The starting design is an antibody Fv set against a transglycosylase SLT domain-containing protein from Gammaproteobacteria, with loops from both chains resting on the target's helices and the turns between them.

Target: MIDLPPNALIERAVEPEMLSKCIDFASKRFDVNKIVIRAIVNVEGGKIGTISKNSNGSYDLGVMQINTIHLKDIRKKYPRVGWRELAFNPCINIAVGTSILSERISESPNYWLGVGSYHSKTPKYRNRYLGKVKKAVATLIAGR

Starting design: VH: QVQLQESGPGLVKPSQTLSLTCSFSGFSLSNPVYKVGWIRQPSGKGLEWLAYIESDDDATYNPSLKSRLTISKDTSKNQVSLKITSVTAADTAVYFCARGYVHYFDYWGQGTLVTVSS VL: DIQMTQSTSSLSASVGDRVTITCRASQRIKNFLAWYQQKPGKAVKLLIYYASRLQSGVPSRFSGSGSGTDYTLTISSLQQEDFATYFCQQGLNRLYTFGQGTKLEIK

Computed backbone of the complex, before any changes:
Amino acid sequence: MIDLPPNALIERAVEPEMLSKCIDFASKRFDVNKIVIRAIVNVEGGKIGTISKNSNGSYDLGVMQINTIHLKDIRKKYPRVGWRELAFNPCINIAVGTSILSERISESPNYWLGVGSYHSKTPKYRNRYLGKVKKAVATLIAGR
Amino acid sequence: QVQLQESGPGLVKPSQTLSLTCSFSGFSLSNPVYKVGWIRQPSGKGLEWLAYIESDDDATYNPSLKSRLTISKDTSKNQVSLKITSVTAADTAVYFCARGYVHYFDYWGQGTLVTVSS
Amino acid sequence: DIQMTQSTSSLSASVGDRVTITCRASQRIKNFLAWYQQKPGKAVKLLIYYASRLQSGVPSRFSGSGSGTDYTLTISSLQQEDFATYFCQQGLNRLYTFGQGTKLEIK
Repeated sequence: MIDLPPNALIERAVEPEMLSKCIDFASKRFDVNKIVIRAIVNVEGGKIGTISKNSNGSYDLGVMQINTIHLKDIRKKYPRVGWRELAFNPCINIAVGTSILSERISESPNYWLGVGSYHSKTPKYRNRYLGKVKKAVATLIAGR
Repeated sequence: QVQLQESGPGLVKPSQTLSLTCSFSGFSLSNPVYKVGWIRQPSGKGLEWLAYIESDDDATYNPSLKSRLTISKDTSKNQVSLKITSVTAADTAVYFCARGYVHYFDYWGQGTLVTVSS
Repeated sequence: DIQMTQSTSSLSASVGDRVTITCRASQRIKNFLAWYQQKPGKAVKLLIYYASRLQSGVPSRFSGSGSGTDYTLTISSLQQEDFATYFCQQGLNRLYTFGQGTKLEIK
């Protein structure tokens, strides 16, 4: 359960240099290519302080829109990381999101099935999400 | 259909630089999901990971050997090269290249023997 | 760095036997563990990834289990083609390390 203060909806874009540093760290730490992480950040569209309420009462937090259903598992791994850190610290958000992503990819027989499962395990939503991520990857590769 | 093939000199003298090439087909390093790495195996011993390289020219090296290793790629030729400087008899091994997929190597070459001897 | 230990260097068994090969990590590796099969003159083959997931094309008699620091590869009914050397590998971070190998020989 998140106890939201008044005006908790103030959102800020991550500075490009800070964003690159956060992505580089997560890429090295969790062995996920930084182009894929960047694509997911672009598709999720979250900012510092983004808190998106879901119909089931959970929230999607921060830059990579991490769902609060992960909070128990995150605290087991990182005892000092709570919903506030996920919502407002972009490097913690990207690191935790990339950790989840790495696990989804590693447990899957197909890389892109794993990427889609970051968003949803339900085939309809997973495949829609994956289409967006693949398009973002193609755009980032072309811009190089 | 994924295939990797190592080529190397067979014999190298001590103190020289060992150069290896991995030629591969069935995938491309322009795809960010893959990497290509080098693993070696001295006779009768275990496997030792040396290095890998990714689509964005990011290279990662085994820290115990990093000062002697250089990995590079030519994406248009589907080739990855490894250089090991100042070789000794301890560098005698079968050298494998392998495709990295996430945290594992899912396809390997057959290996090439390199002997360091006077 | 993370050291991987396979305490048994050689194991003798007969066709039809159930065989278990163990691997221990020097720290927890979060199931980022693979098992490989090596035969002389052949390319190394990935058998198991993420500790327990079977690679495509690998017979179902192979299975992996374990967590934390202790992992096992099991062959439920040994076949003639399974006599080989088996290696574990940790993939927790970019600094991959392998176990020393366990050679499975005909009894």

Binder residues are always labelled heavy or light, and numbering runs sequentially along each chain. The first two heavy loops lie around target Asn33, the first also reaching Tyr111 and Trp112. The third heavy loop and the first two light loops follow the target from Ser102 to Tyr111, while the third light loop meets target Ser27, Lys28 and Asp31. Every structure and every effect on binding here is a computational judgment of a modelled interface, not a measurement.

## Heavy S30L and light K30N

Is my colleague right that heavy S30L/light K30N binds more poorly than the start? No, it is predicted to bind more strongly, and it becomes the running best. Light Lys30, in CDR-L1, lies against target Lys77, whereas asparagine makes no lasting contact. Heavy position 30, in CDR-H1, only grazes target Ile141 either way. Relief of charge repulsion is plausible, but neither swap is tested alone.

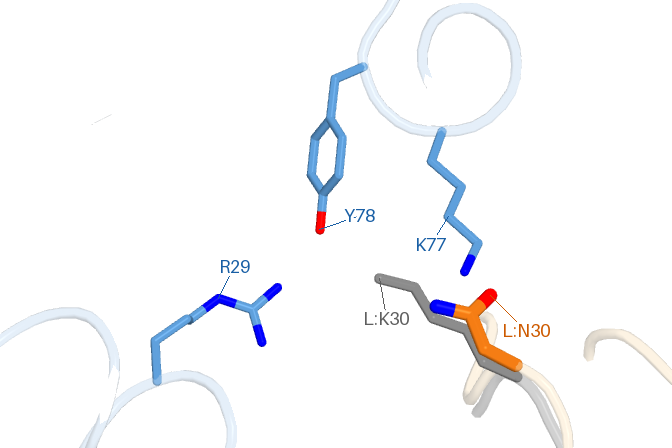
Light K30N near target Arg29, Lys77 and Tyr78, with the old side chain gray, the new one orange and target residues blue. These views use one predicted model apiece and draw its polar contacts as dashes; the text goes by what most predictions agree on, which may be fewer bonds.

## Light F32R

What does light F32R do to the complex? It strengthens it in the prediction, and the swap is kept. The CDR-L1 phenylalanine rests on target Ser106. Arginine instead forms a salt bridge with target Glu103 and a hydrogen bond to target Ser102, which heavy His103 gives up. A long, positive side chain seems to suit this polar, acidic helix face.

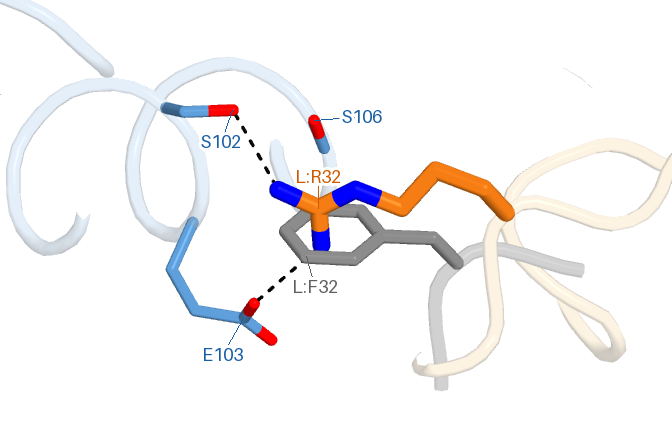
Light F32R beside target Ser102, Glu103 and Ser106.

## Light Y50R

What's the likely effect of light Y50R? A predicted loss in binding, so tyrosine stays. Both side chains reach from CDR-L2 to target Ser106 and Glu107, but only tyrosine touches and hydrogen-bonds to target Glu103. Arginine gains no salt bridge in return, suggesting that nearby acids help only when the geometry allows pairing.

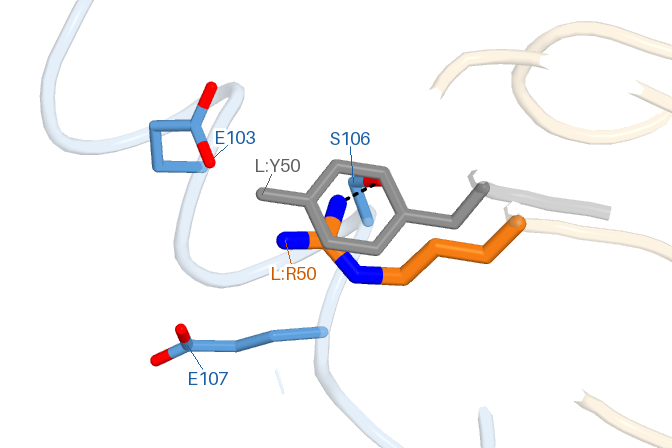
Light Y50R with target Glu103, Ser106 and Glu107.

## Light R32Y

Does the light R32Y mutant bind more poorly than the running best, as my colleague thinks? Yes, the prediction agrees, and arginine remains. Tyrosine leans on target Ser106 and bonds to the backbone of target Glu103, while heavy His103 recovers its bond to target Ser102. In this design, those contacts apparently fall short of replacing arginine's salt bridge and hydrogen bond.

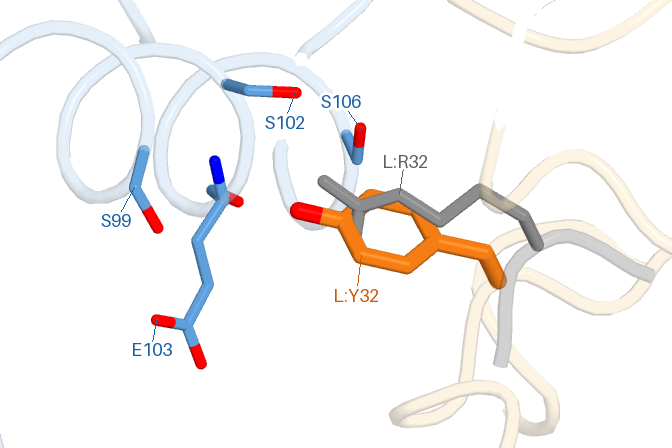
Light R32Y among target Ser99, Ser102, Glu103 and Ser106.

## Heavy Y101K

What does heavy Y101K do to the strength of the complex? It is predicted to weaken it, and is set aside. The CDR-H3 tyrosine lies against target Tyr111 and hydrogen-bonds to its backbone, whereas lysine merely brushes target Pro109. A flexible, charged chain probably cannot stand in for a broad ring tipped with a hydroxyl.

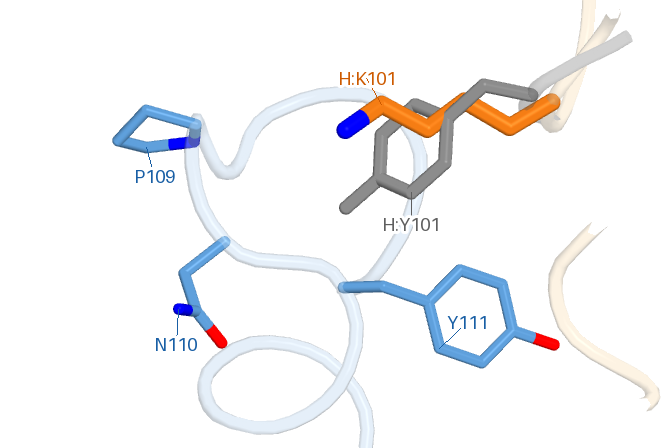
Heavy Y101K beside target Pro109, Asn110 and Tyr111.

## Heavy V33D

What should we expect from heavy V33D? A predicted gain in binding, and the swap joins the running best. The CDR-H1 valine sits against target Tyr111 and Trp112. Aspartate keeps both contacts and adds a hydrogen bond to the tryptophan, whose ring NH can donate to a carboxylate. Heavy Pro32 also reaches that tryptophan, and heavy Tyr101 bonds to the backbone of target Ile105. These gains presumably outweigh heavy Glu54 coming close to the similarly charged target Asp31.

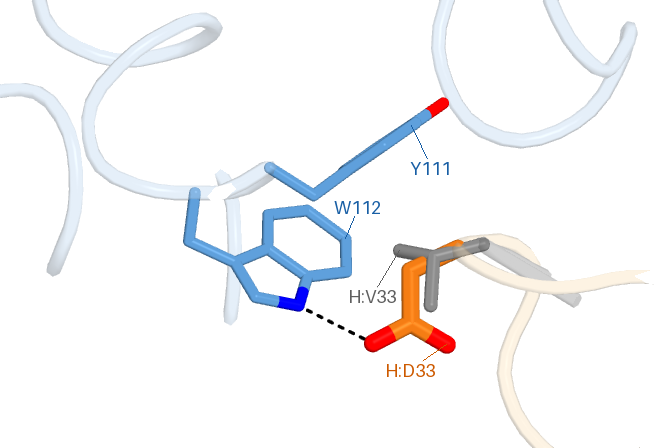
Heavy V33D with target Tyr111 and Trp112.

## Heavy D56F

My colleague expects heavy D56F to bind more poorly; would you agree? Predicted binding is comparable, and the running best stands. The CDR-H2 aspartate touches target Ile35 and forms a salt bridge with target Arg144. Phenylalanine touches both and adds target Ile141, so hydrophobic contact may roughly repay the lost charge pair. Meanwhile, heavy Ser55 bonds to target Asn33 through its backbone instead of its side chain.

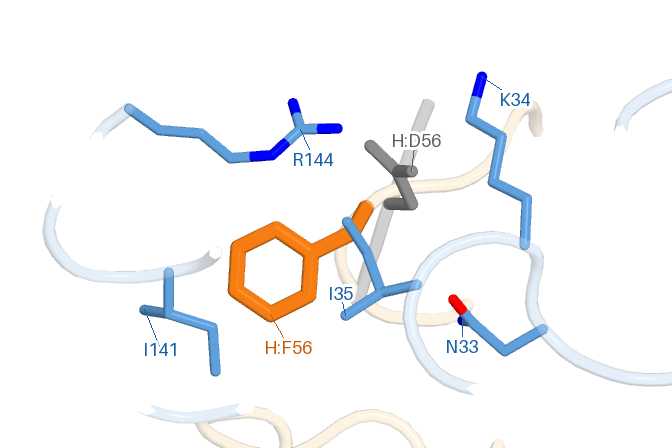
Heavy D56F near target Asn33, Lys34, Ile35, Ile141 and Arg144.

## Light N93E

What does light N93E do to the complex? Nothing notable for computed binding, so it is not adopted. The CDR-L3 asparagine hydrogen-bonds to target Arg29, while glutamate finds no stable partner despite its complementary charge. New bonds from heavy His103 and Tyr104 to target Ser106 may compensate, or the original bond may matter little.

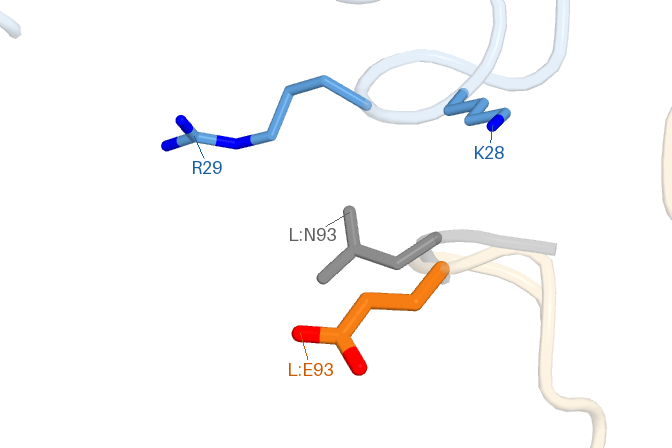
Light N93E beside target Lys28 and Arg29.

## Heavy P32F

What's the likely effect of heavy P32F? A predicted loss in binding, so proline stays. This CDR-H1 residue nestles among target Asn33, Val36, Trp112 and Val137. Phenylalanine trades target Val36 and Trp112 for Ile35 and Ile141. Heavy Asp33 also loses its bond to target Trp112, and heavy Ser55 its bond to target Asn33, suggesting that the larger ring unsettles its neighbours.

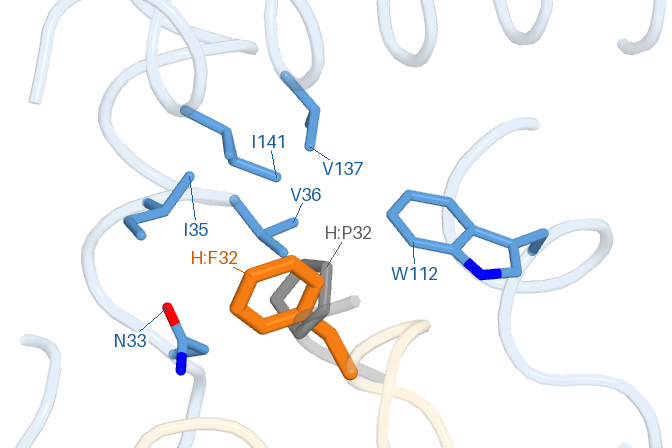
Heavy P32F among target Asn33, Ile35, Val36, Trp112, Val137 and Ile141.

## Heavy P32F/D33G

Is my colleague right that heavy P32F/D33G binds more poorly? Yes, far more poorly in the prediction, and neither swap is kept. Phenylalanine spreads across more of the target than proline, but glycine loses aspartate's hold on target Trp112 and scarcely meets Tyr111. Since P32F alone costs less, glycine appears to deepen the loss, perhaps by loosening the loop.

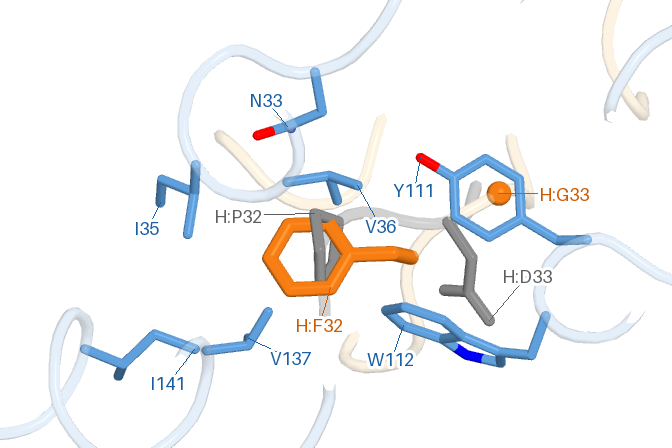
Heavy P32F/D33G with target Asn33, Ile35, Val36, Tyr111, Trp112, Val137 and Ile141.

## Heavy D58N and light R94N

What does heavy D58N/light R94N do to the complex? It is predicted to weaken it greatly, and is dropped. Light Arg94, in CDR-L3, hydrogen-bonds to target Ser27, lies along Lys28 and pairs with the charge of Asp31. Heavy Asp58, in CDR-H2, has no consistent contact. Losing the arginine is the likelier cause, but the swaps come together, and the mutant cannot be placed reliably enough to read its contacts.

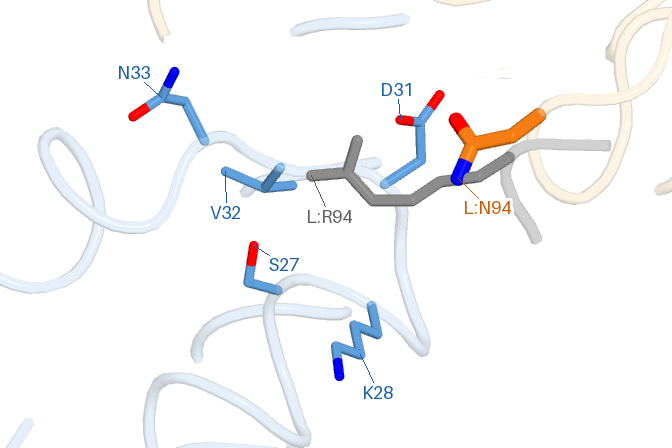
Light R94N near target Ser27, Lys28, Asp31, Val32 and Asn33.

## Light R32K/Y96H

What is likely to follow from light R32K/Y96H? A predicted loss, leaving the running best unchanged. Lysine preserves the salt bridge to target Glu103 but not arginine's bond to target Ser102. In CDR-L3, histidine loses tyrosine's faint touch on target Asp31. Heavy His103 picks up both abandoned partners, apparently without making up the difference, and either swap could be responsible.

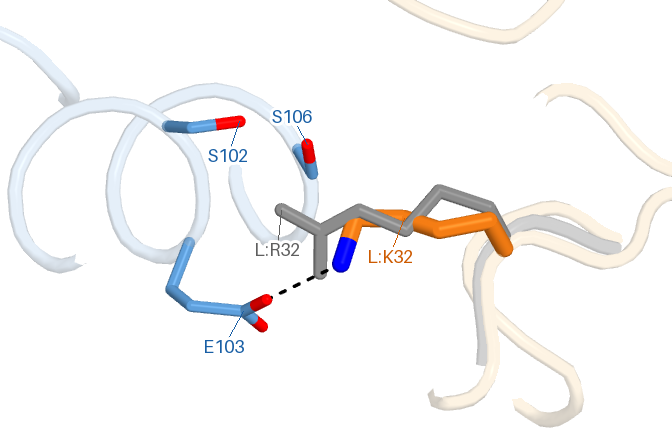
Light R32K beside target Ser102, Glu103 and Ser106.

## Light R32Y alongside heavy Asp33

With heavy Asp33 now present, does light R32Y bind more poorly, as my colleague suspects? No, predicted binding is comparable, though arginine is retained. Tyrosine again gives up the salt bridge to target Glu103 and rests on Ser106. Heavy His103 bonds to target Ser102 and Ser106, and heavy Val102 regains contact with the latter, which may compensate. The same swap can thus fare differently in a different background.

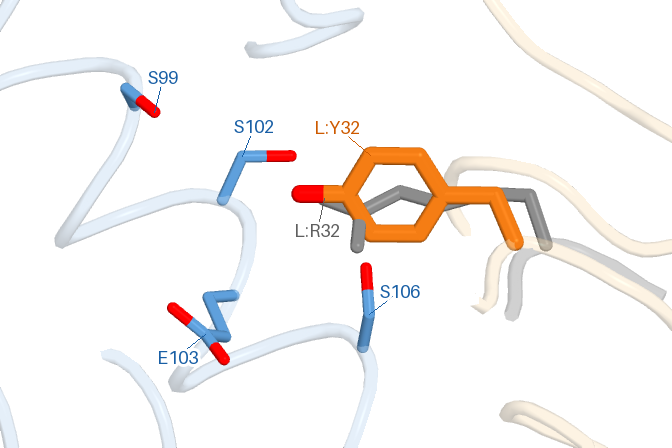
Light R32Y with target Ser99, Ser102, Glu103 and Ser106.

## Heavy S55R

How does heavy S55R change the strength of the complex? It weakens it sharply in the prediction, so serine stays. The small CDR-H2 hydroxyl hydrogen-bonds to target Asn33, while arginine loses that bond and lies against target Ile141. The D56F mutant tolerates a backbone bond in its place, so the trouble may be losing the link entirely, or accommodating arginine's bulk and charge.

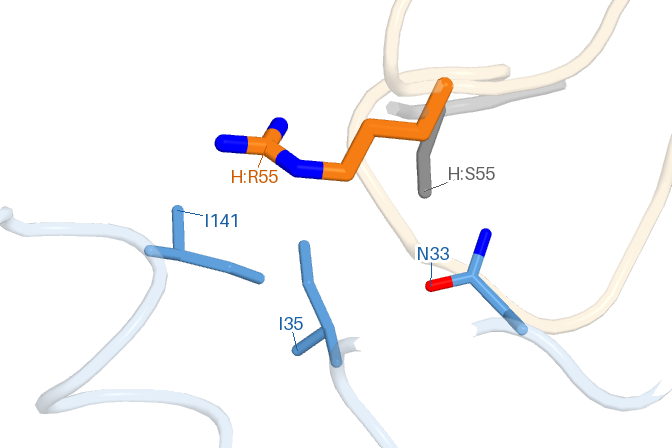
Heavy S55R near target Asn33, Ile35 and Ile141.

## Heavy L30V/D33W

What's the likely effect of heavy L30V/D33W? A large loss in binding is predicted, and the pair is discarded. Valine, like leucine, only skims target Ile141. Tryptophan still touches target Tyr111 and Trp112 but lacks aspartate's hydrogen bond, while heavy Pro32 parts from target Trp112 and heavy Tyr101 from target Ile105. Crowding by the new ring is a reasonable inference, although neither swap is isolated.

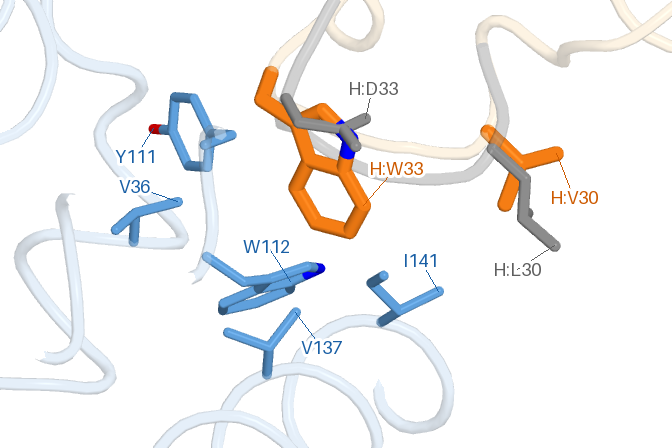
Heavy L30V/D33W among target Val36, Tyr111, Trp112, Val137 and Ile141.

## What this target wants

The best design overall carries heavy S30L/V33D and light K30N/F32R. It is predicted to bind far better than the start, with a confidently modelled interface.

Final design: VH: QVQLQESGPGLVKPSQTLSLTCSFSGFSLLNPDYKVGWIRQPSGKGLEWLAYIESDDDATYNPSLKSRLTISKDTSKNQVSLKITSVTAADTAVYFCARGYVHYFDYWGQGTLVTVSS VL: DIQMTQSTSSLSASVGDRVTITCRASQRINNRLAWYQQKPGKAVKLLIYYASRLQSGVPSRFSGSGSGTDYTLTISSLQQEDFATYFCQQGLNRLYTFGQGTKLEIK

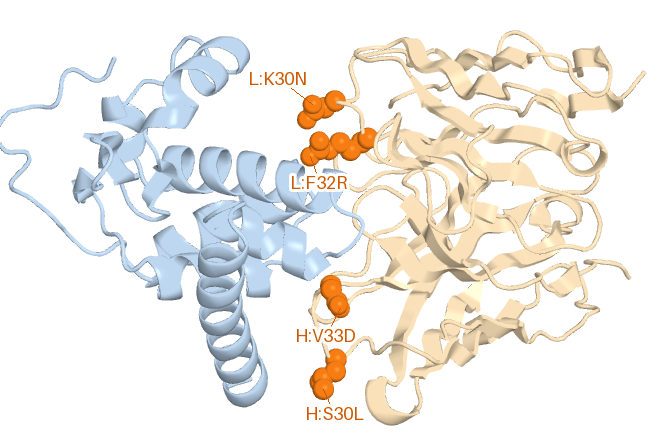
The whole final complex, with the target pale blue, the binder pale orange and side chains that differ from the start as orange spheres.

On the heavy chain, the predictions favor compact residues around target Asn33 and Trp112: proline at 32 for fit, and aspartate at 33 and serine at 55 for hydrogen bonds. They favor tyrosine at heavy 101, with its ring against target Tyr111 and hydrogen bonds to the nearby backbone.

On the light chain, they favor tyrosine at 50 and arginine at 32, both facing target Glu103, although tyrosine at 32 does about as well once heavy Asp33 is present. Keeping light Arg94 against target Asp31 and avoiding a positive charge beside target Lys77 also look favorable, on the evidence of paired swaps only. Heavy 56 and light 93 each tolerate the alternative tried.

The predictions discourage bulky side chains at heavy 32 and 55, probably glycine or tryptophan at heavy 33, and trading heavy Tyr101 or light Tyr50 for a positive charge that finds no partner.